# Fitting a nanobody to an SHSP domain-containing protein

A tyrosine in a surface loop is the landmark of this site on the SHSP domain-containing protein of Holdemania massiliensis. Nearby strands offer leucine, valine and isoleucine side chains, with polar and charged groups around them. The binder is a nanobody. Every structure and outcome here is computed rather than measured, so read any effect on binding as a prediction.

Target sequence: MPDPNTRLNGEWTLPRTNQDFTIDINKNELILSGRIPETISIQQLSEDVIVINSSFISEIGLYRYELDQDHLLLYPLYRDNPEKGYITVIRPDSE

Starting nanobody: QVQLQESGGGLVQAGGSLRLSCAASGNNFRDLILGWYRQAPGKEREFVAAIISNGNTAYADSVKGRFTISRDNAKNTVYLQMNSLKPEDTAVYYCASDVNRYWGQGTQVTVSS

Folding the sequences together gives this model.
């Protein structure tokens, strides 16, 4: 298995829906925040490809990702419609 | 782009097994991320499994422990071994590559209760 990219870890927000979530890539877990948190399976397949087992972002399946300090860009793989583009998630605002 | 051809589908009783094959034609088979997706009537296509060139694999939660993806680079073929089949596994199964223009024609899997 590839070494986990621990820069994926921590809190994120999907701005389109205001959904907060937390990634622990070492445990293959993504936890949706809420009154009853929901645990979703996430798996790193390669240095830049992950699998997300929920449709809360877009589709269940493979994403190529790009990561900078506060942004995680997710590019669904197996897409035949270029208008869907990529999805940005961001670190939560701190204040 | 590559052409992909699925085979191996059929009718099987719940608890049974099938092995799907996907033959790829074209160059660069080794470099592709290859996978299986499925689509049941009235539902969106959903991810099943993927494999990359170094042999690392990933699975949808609904199939983990029951399905195994593998590849044979000498034959340019990817396989999906499906065990402990359930009626909810009924779908058309598609082989795909990471460039997302390479859906195969699909192979029907029907699991009877």
């Amino acid at each position: 298995m590839p070494d986990p990219n621990t820069r994926l870890n921590g809190e994120w927000t999907l701005p389109r829906t205001n959904q907060d979530f937390t990634i622990d890539i070492n445990k293959n877990e993504l936890i949706l925040s809420g009154r009853i948190p929901e645990t979703i399976s996430i798996q790193q397949l390669s240095e830049d490809v992950i699998v997300i087992n929920s449709s809360f972002i877009s589709e269940i399946g493979l994403y190529r990702y790009e990561l900078d300090q506060d942004h995680l860009l997710l590019y669904p793989l197996y897409r035949d419609n270029p208008e869907k583009g990529y999805i940005t998630v961001i670190r939560p605002d701190s204040e | 782009q590559v052409q992909l051809q699925e085979s191996g589908g059929g009718l099987v009783q719940a608890g049974g097994s099938l092995r799907l094959s996907c033959a790829a034609s074209g160059n660069n088979f080794r470099d592709l991320i290859l996978g299986w997706y499925r689509q049941a009537p009235g539902k969106e296509r959903e991810f099943v499994a993927a494999i990359i060139s170094n042999g690392n694999t990933a699975y949808a939660d609904s199939v983990k422990g029951r399905f195994t993806i593998s590849r044979d680079n000498a034959k340019n073929t990817v396989y999906l071994q499906m065990n402990s089949l359930k009626p909810e596994d009924t779908a058309v199964y598609y082989c795909a590559s990471d460039v997302n223009r390479y859906w195969g024609q699909g192979t029907q899997v029907t699991v009877s209760s």

Numbering runs sequentially along each chain and follows no antibody scheme.

In the starting model, that tyrosine, the target's Y78, lies against the binder's Y37, A96 and W103. Framework residue F47 covers the target's V51, I60, G61 and L62. CDR2 forms hydrogen bonds along the target's Q43, L45 and N53, and D98 in CDR3 makes a salt bridge with the target's R64.

Each variant carries one or more swaps in the binder and is compared with the template, the best design so far.

## 1. G35V

G35V is predicted to be very harmful. In the template, this CDR1 glycine only grazes the target's Y78, and with valine there is no reliable bound structure. A light contact need not mean spare room: glycine may be what lets the tyrosine approach, leaving no space for a branched side chain.

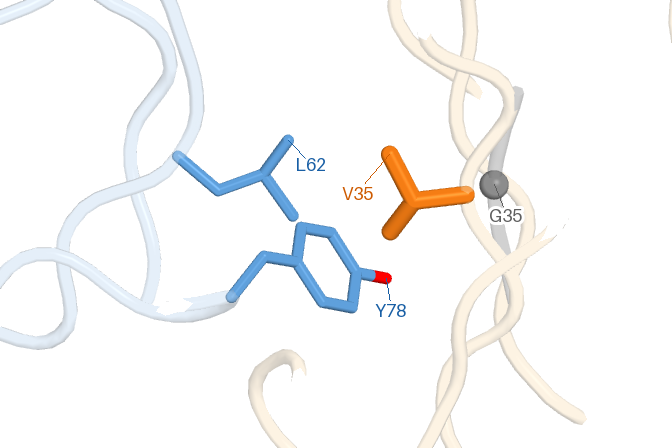
G35V, overlaid on the template's pose near the target's L62 and Y78, with the old side chain gray, the new one orange and target residues blue. The close-ups each come from a single predicted structure, whose polar contacts are dashed; a bond that most other predictions lack is treated as absent in the text.

## 2. L32D, I52V and V99R

Together, L32D, I52V and V99R are predicted to be helpful, and this variant becomes the template. Position 32 in CDR1 has no lasting target contact before or after. In CDR2, the smaller V52 still rests on the target's L45. In CDR3, V99 brushes the target's R79, whereas R99 has no settled partner in this model.

Elsewhere, the binder's I33 gains packing against the target's V49, while its D61 loses a hydrogen bond to the target's S41. Replacing apparently exposed hydrophobic residues with charged ones is chemically reasonable, but the gain cannot be assigned to any one swap.

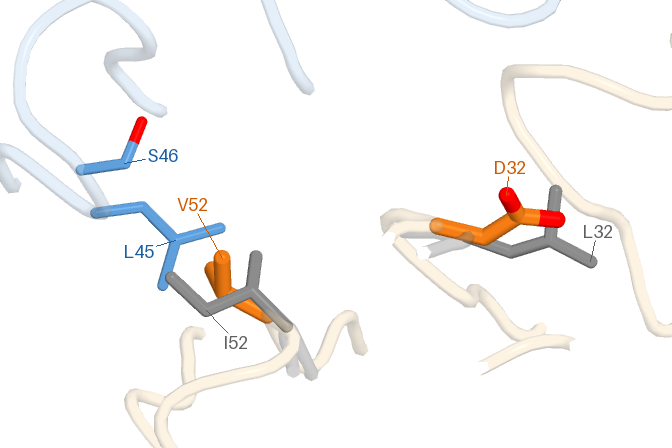
I52V and L32D, shown with the target's L45 and S46.

## 3. I33R and T57F

The pair I33R and T57F is predicted to be strongly harmful. In CDR1, arginine keeps the isoleucine's contact with the target's V49 but loses the backbone hydrogen bond to Y78. In CDR2, F57 preserves the threonine's backbone bond to the target's Q43, and the binder's D61 regains its bond to S41.

These modest changes do not explain so large a setback. A positive charge beside nonpolar V49 may be costly, though the new phenylalanine could also be responsible.

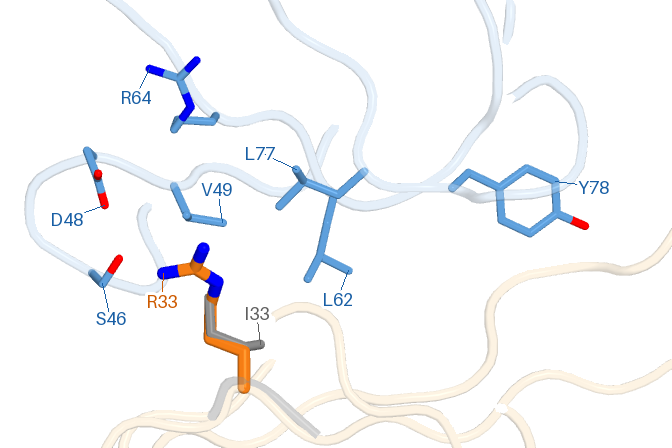
I33R among target residues including V49, R64, L77 and Y78.

## 4. L34V and S97D

Combining L34V with S97D is predicted to be harmless, with no real gain, so the template stays. Position 34 in CDR1 and position 97 in CDR3 both skim the target's Y78 before and after. The binder's D98 adds a backbone hydrogen bond to that tyrosine, a reminder that an extra bond need not improve a design.

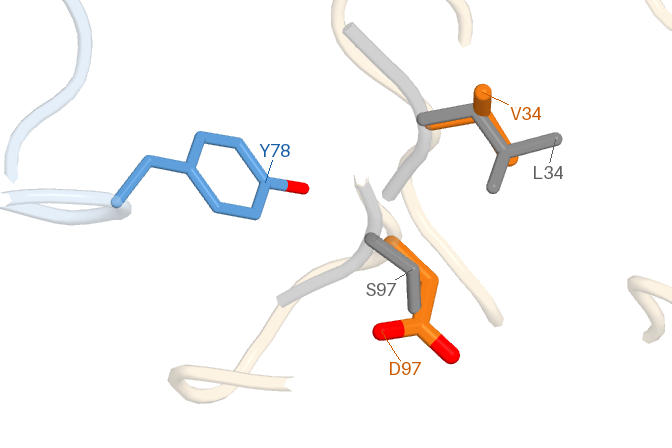
L34V and S97D beside the target's Y78.

## 5. I33L

On its own, I33L is predicted to be neutral and is not kept. Leucine packs against the target's V49 as isoleucine does, although the backbone hydrogen bond to Y78 disappears. A similarly sized aliphatic side chain seems sufficient here. Losing that same bond is therefore unlikely to explain variant 3.

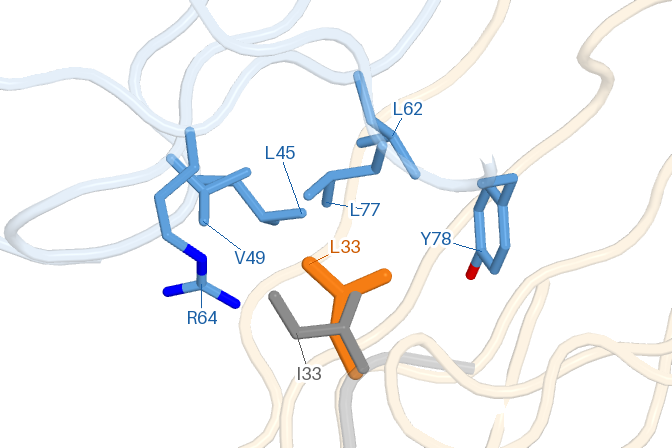
I33L with surrounding target residues, including L45, V49 and Y78.

## 6. G35K and S97E

G35K with S97E is predicted to be severely harmful. Both original residues sit at the fringe of the target's Y78, and the variant has no dependable pose from which to read new contacts. Either long, charged side chain could interfere. Still, valine alone at position 35 is enough to unsettle the model, so crowding there is the simplest inference.

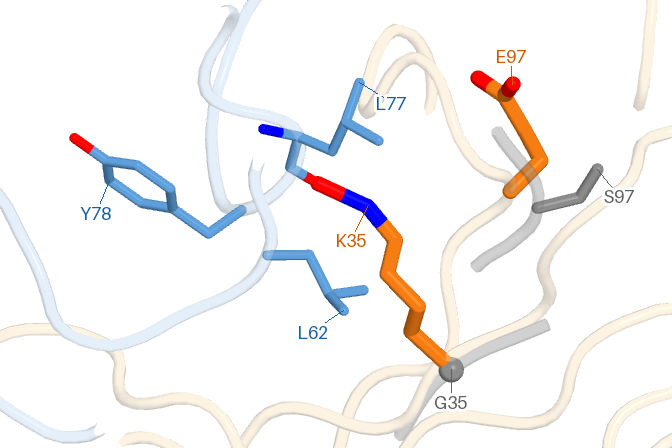
G35K and S97E near the target's L62, L77 and Y78.

## 7. A58I

The single swap A58I is predicted to be very harmful. The template's CDR2 alanine nestles against the target's L45 and V51, while the isoleucine variant finds no convincing placement. Hydrophobic surroundings might seem to invite a larger hydrophobic residue, but a methyl group probably fills the available space already.

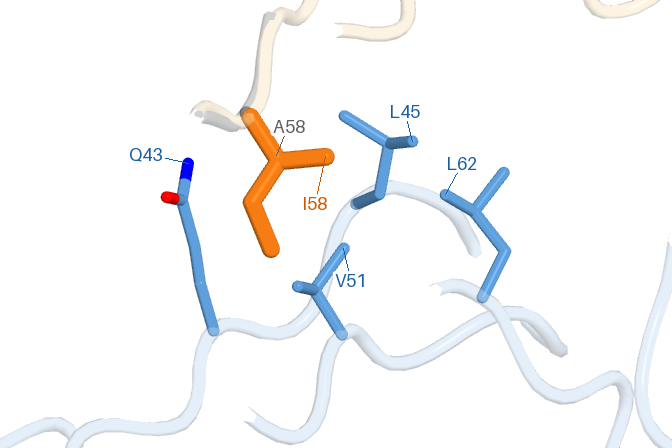
A58I, superimposed on the template's pose, with the target's Q43, L45, V51 and L62.

## 8. N56I and D98N

Made together, N56I and D98N are predicted to be highly harmful. N56 in CDR2 hydrogen-bonds to the backbone of the target's M1 and L45 and packs against M1. Isoleucine lies against M1 and P2, but its side chain cannot form hydrogen bonds.

In CDR3, D98 has a salt bridge to the target's R64 and packs against Y78, whereas N98 merely brushes L77. The binder shifts, and its K64 loses the bond to the target's S41. With polar links broken at both positions, this variant cannot show which loss matters more.

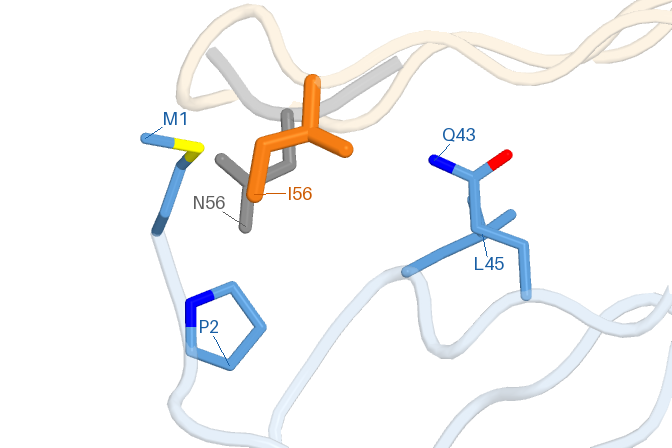
N56I beside the target's M1, P2, Q43 and L45.

## 9. D98V

D98V is predicted to be helpful and is carried into the template. The binder gives up its salt bridge to the target's R64 and this position's contact with Y78. In exchange, valine packs against the target's L62 and L77, and the binder's N56 gains contact with P2.

A charged group pays to shed water at an interface, and a salt bridge does not always repay the cost. Beside these leucines, a compact nonpolar residue appears to be the better match. The salt bridge is dispensable here, which casts more suspicion on N56I in variant 8.

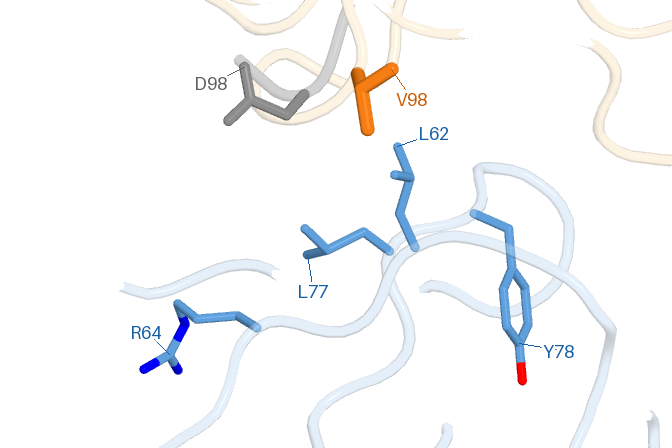
D98V among the target's L62, R64, L77 and Y78.

## 10. Y102L

The swap Y102L is predicted to be harmless but brings no advantage, and the template keeps its tyrosine. Neither side chain at this CDR3 position holds a persistent contact with the target. The binder's N56 loses its packing against the target's P2, apparently at little cost.

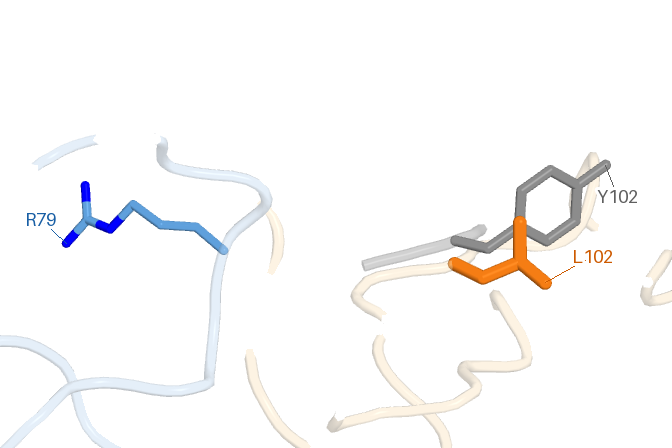
Y102L with the target's R79.

## 11. I33W and N56M

I33W plus N56M is predicted to be very harmful. In the template, I33 rests on the target's V49, and N56 bonds to the backbone of M1 and L45 while packing against M1 and P2. The variant yields no trustworthy complex. Tryptophan may be too bulky for position 33, and methionine cannot reproduce the amide's hydrogen bonds; either could account for the result.

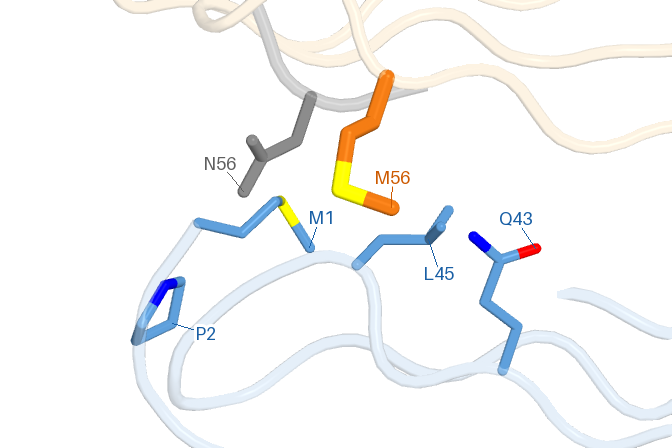
N56M near the target's M1, P2, Q43 and L45.

## 12. T57H and R101N

The combination of T57H and R101N is predicted to be helpful, and both swaps join the template. H57 retains the backbone hydrogen bond to the target's Q43, a type of bond that needs no particular side chain. In CDR3, R101 lightly touches the target's R79 and P82, while N101 lightly touches R79 and D80. The binder's I33 also gains packing against the target's L45.

Removing a positive charge near R79 may ease repulsion, but the contacts offer no clear explanation, and neither swap is tested alone.

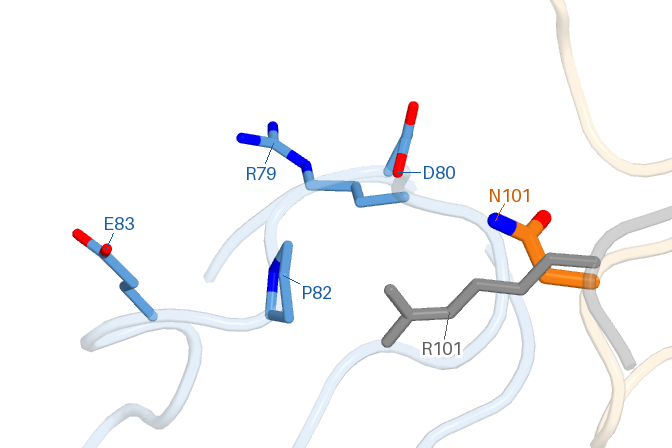
R101N beside the target's R79, D80, P82 and E83.

## 13. I33Y, A50F and V98L

As a set, I33Y, A50F and V98L are predicted to be severely harmful. The template packs I33 against the target's L45 and V49, A50 of CDR2 against L62, and V98 against L62 and L77. With all of them enlarged, no credible pose emerges. Overfilling this hydrophobic patch is a plausible cause, though no single swap can be blamed.

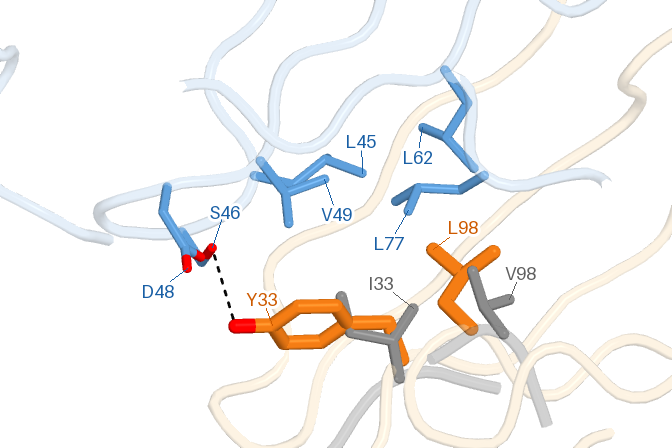
I33Y and V98L with target residues including L45, V49, L62 and L77.

## 14. N56G, Y59F and V98L

N56G, Y59F and V98L together are predicted to be strongly harmful. The binder adopts a different pose. Position 56 loses its bonds to the target's M1 and L45 and only skims L62 and L77. Position 59 in CDR2 loses its backbone bond to the target's N53 and finds no stable replacement. Position 98 leaves the target's leucines and makes a backbone bond to Q43.

These new contacts reflect the relocated binder and say little about local preferences. Removing the N56 amide may have helped release the original pose.

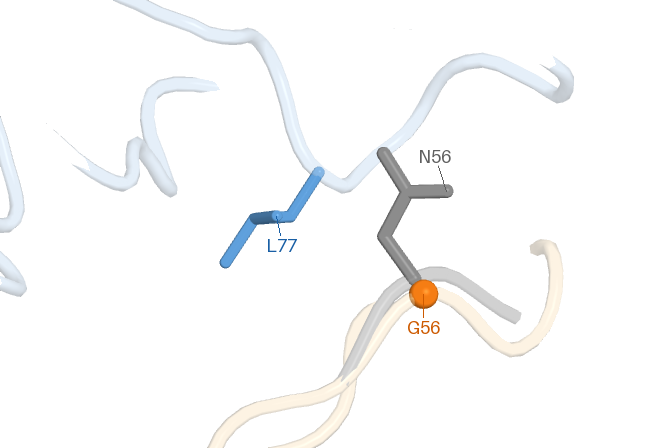
N56G near the target's L77, with the template binder overlaid on the new pose.

## 15. N56W

By itself, N56W is predicted to be very harmful. Tryptophan packs against the target's M1, P2 and S46, but the asparagine's hydrogen bonds to the M1 and L45 backbone are gone. Neighboring contacts rearrange too: the binder's H57 loses its bond to the target's Q43, and Y59 switches its backbone bond from N53 to Q43. The binder's A58 now touches Q43, and its D61 bonds to S41.

This variant isolates position 56, and added packing does not compensate for what is lost. Together with the isoleucine, methionine and glycine variants, it suggests that the small amide holds CDR2 in register.

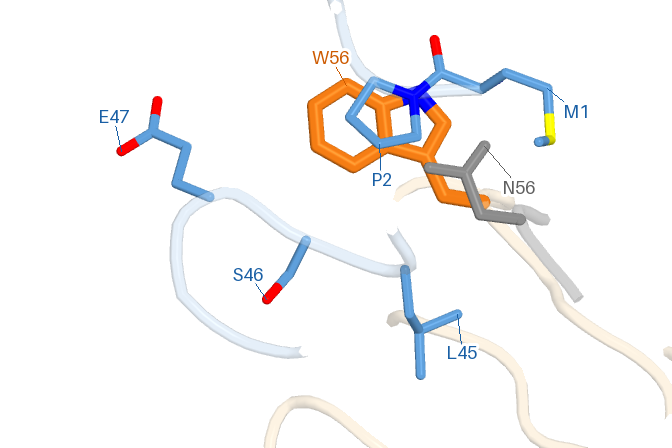
N56W with the target's M1, P2, L45, S46 and E47.

## 16. Y59F and R99Y

Pairing Y59F with R99Y is predicted to be harmful. F59 keeps the backbone hydrogen bond to the target's N53. In the current template, R99 forms a salt bridge with the target's D48; tyrosine replaces it with a hydrogen bond and packs against V49. Losing the charge pair is a reasonable explanation, although the missing hydroxyl at position 59 may contribute.

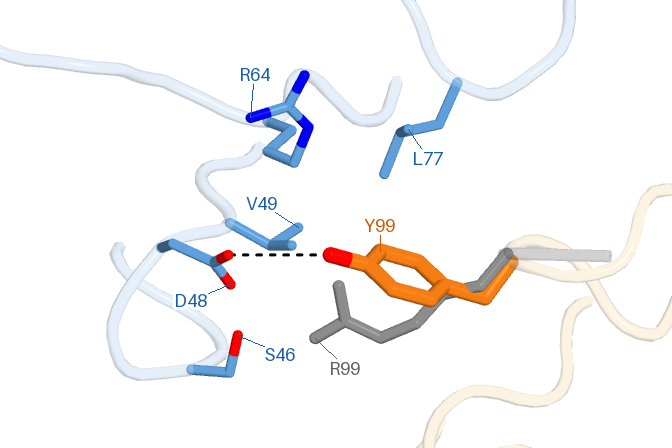
R99Y among target residues including D48, V49 and R64.

## 17. A50V and R99H

A50V combined with R99H is predicted to be highly harmful. The template's A50 sits against the target's L62 and its R99 pairs with D48, but the variant gives no reliable binding arrangement. Valine may crowd L62, while histidine is shorter than arginine and mostly uncharged at neutral pH. Their effects cannot be separated.

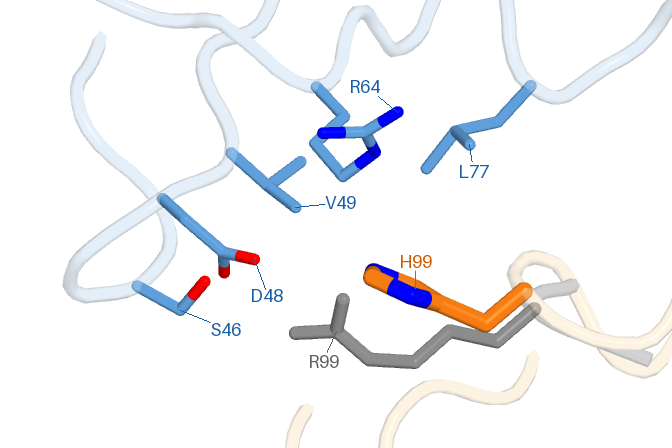
R99H, placed on the template's pose, near target residues including D48, V49 and R64.

## The resulting design

The best design is variant 12, which carries L32D, I52V, T57H, D98V, V99R and R101N. It is predicted to be a large improvement on the starting nanobody, and its interface is modeled with confidence.

Final nanobody: QVQLQESGGGLVQAGGSLRLSCAASGNNFRDDILGWYRQAPGKEREFVAAIVSNGNHAYADSVKGRFTISRDNAKNTVYLQMNSLKPEDTAVYYCASVRNNYWGQGTQVTVSS

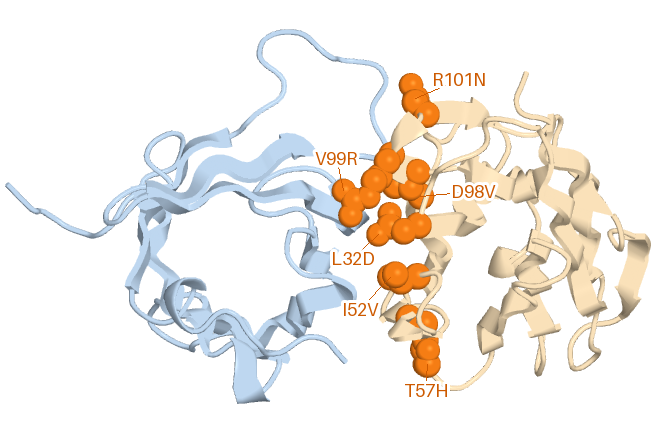
The whole final complex, with the target pale blue, the binder pale orange and side chains that differ from the start as orange spheres.

## What this target wants from a binder

The predictions favor closely fitted nonpolar side chains over the target's hydrophobic patch. Binder position 98 prefers valine to aspartate against L62 and L77. Position 33 accepts isoleucine or leucine against V49, and V52 covers L45. Framework residues F47 and Y37 pack against the target's strands and Y78, respectively, though neither is varied here.

Around that patch, the models favor asparagine at binder position 56, bonded to the target's M1 and L45 backbone. Binder positions 57 and 59 add backbone bonds to Q43 and N53, supported by the binder's D61 at N53 and K64 at S41. Arginine at 99 complements the target's D48, although its benefit is never isolated. The binder's E44 remains close to the target's like-charged E59, an untested possible weakness.

The predictions argue against enlarging the binder's G35 or A58 and against replacing N56. With less certainty, because those swaps come in combinations, they also disfavor enlarging A50 or V98 and putting a charged or aromatic residue at position 33.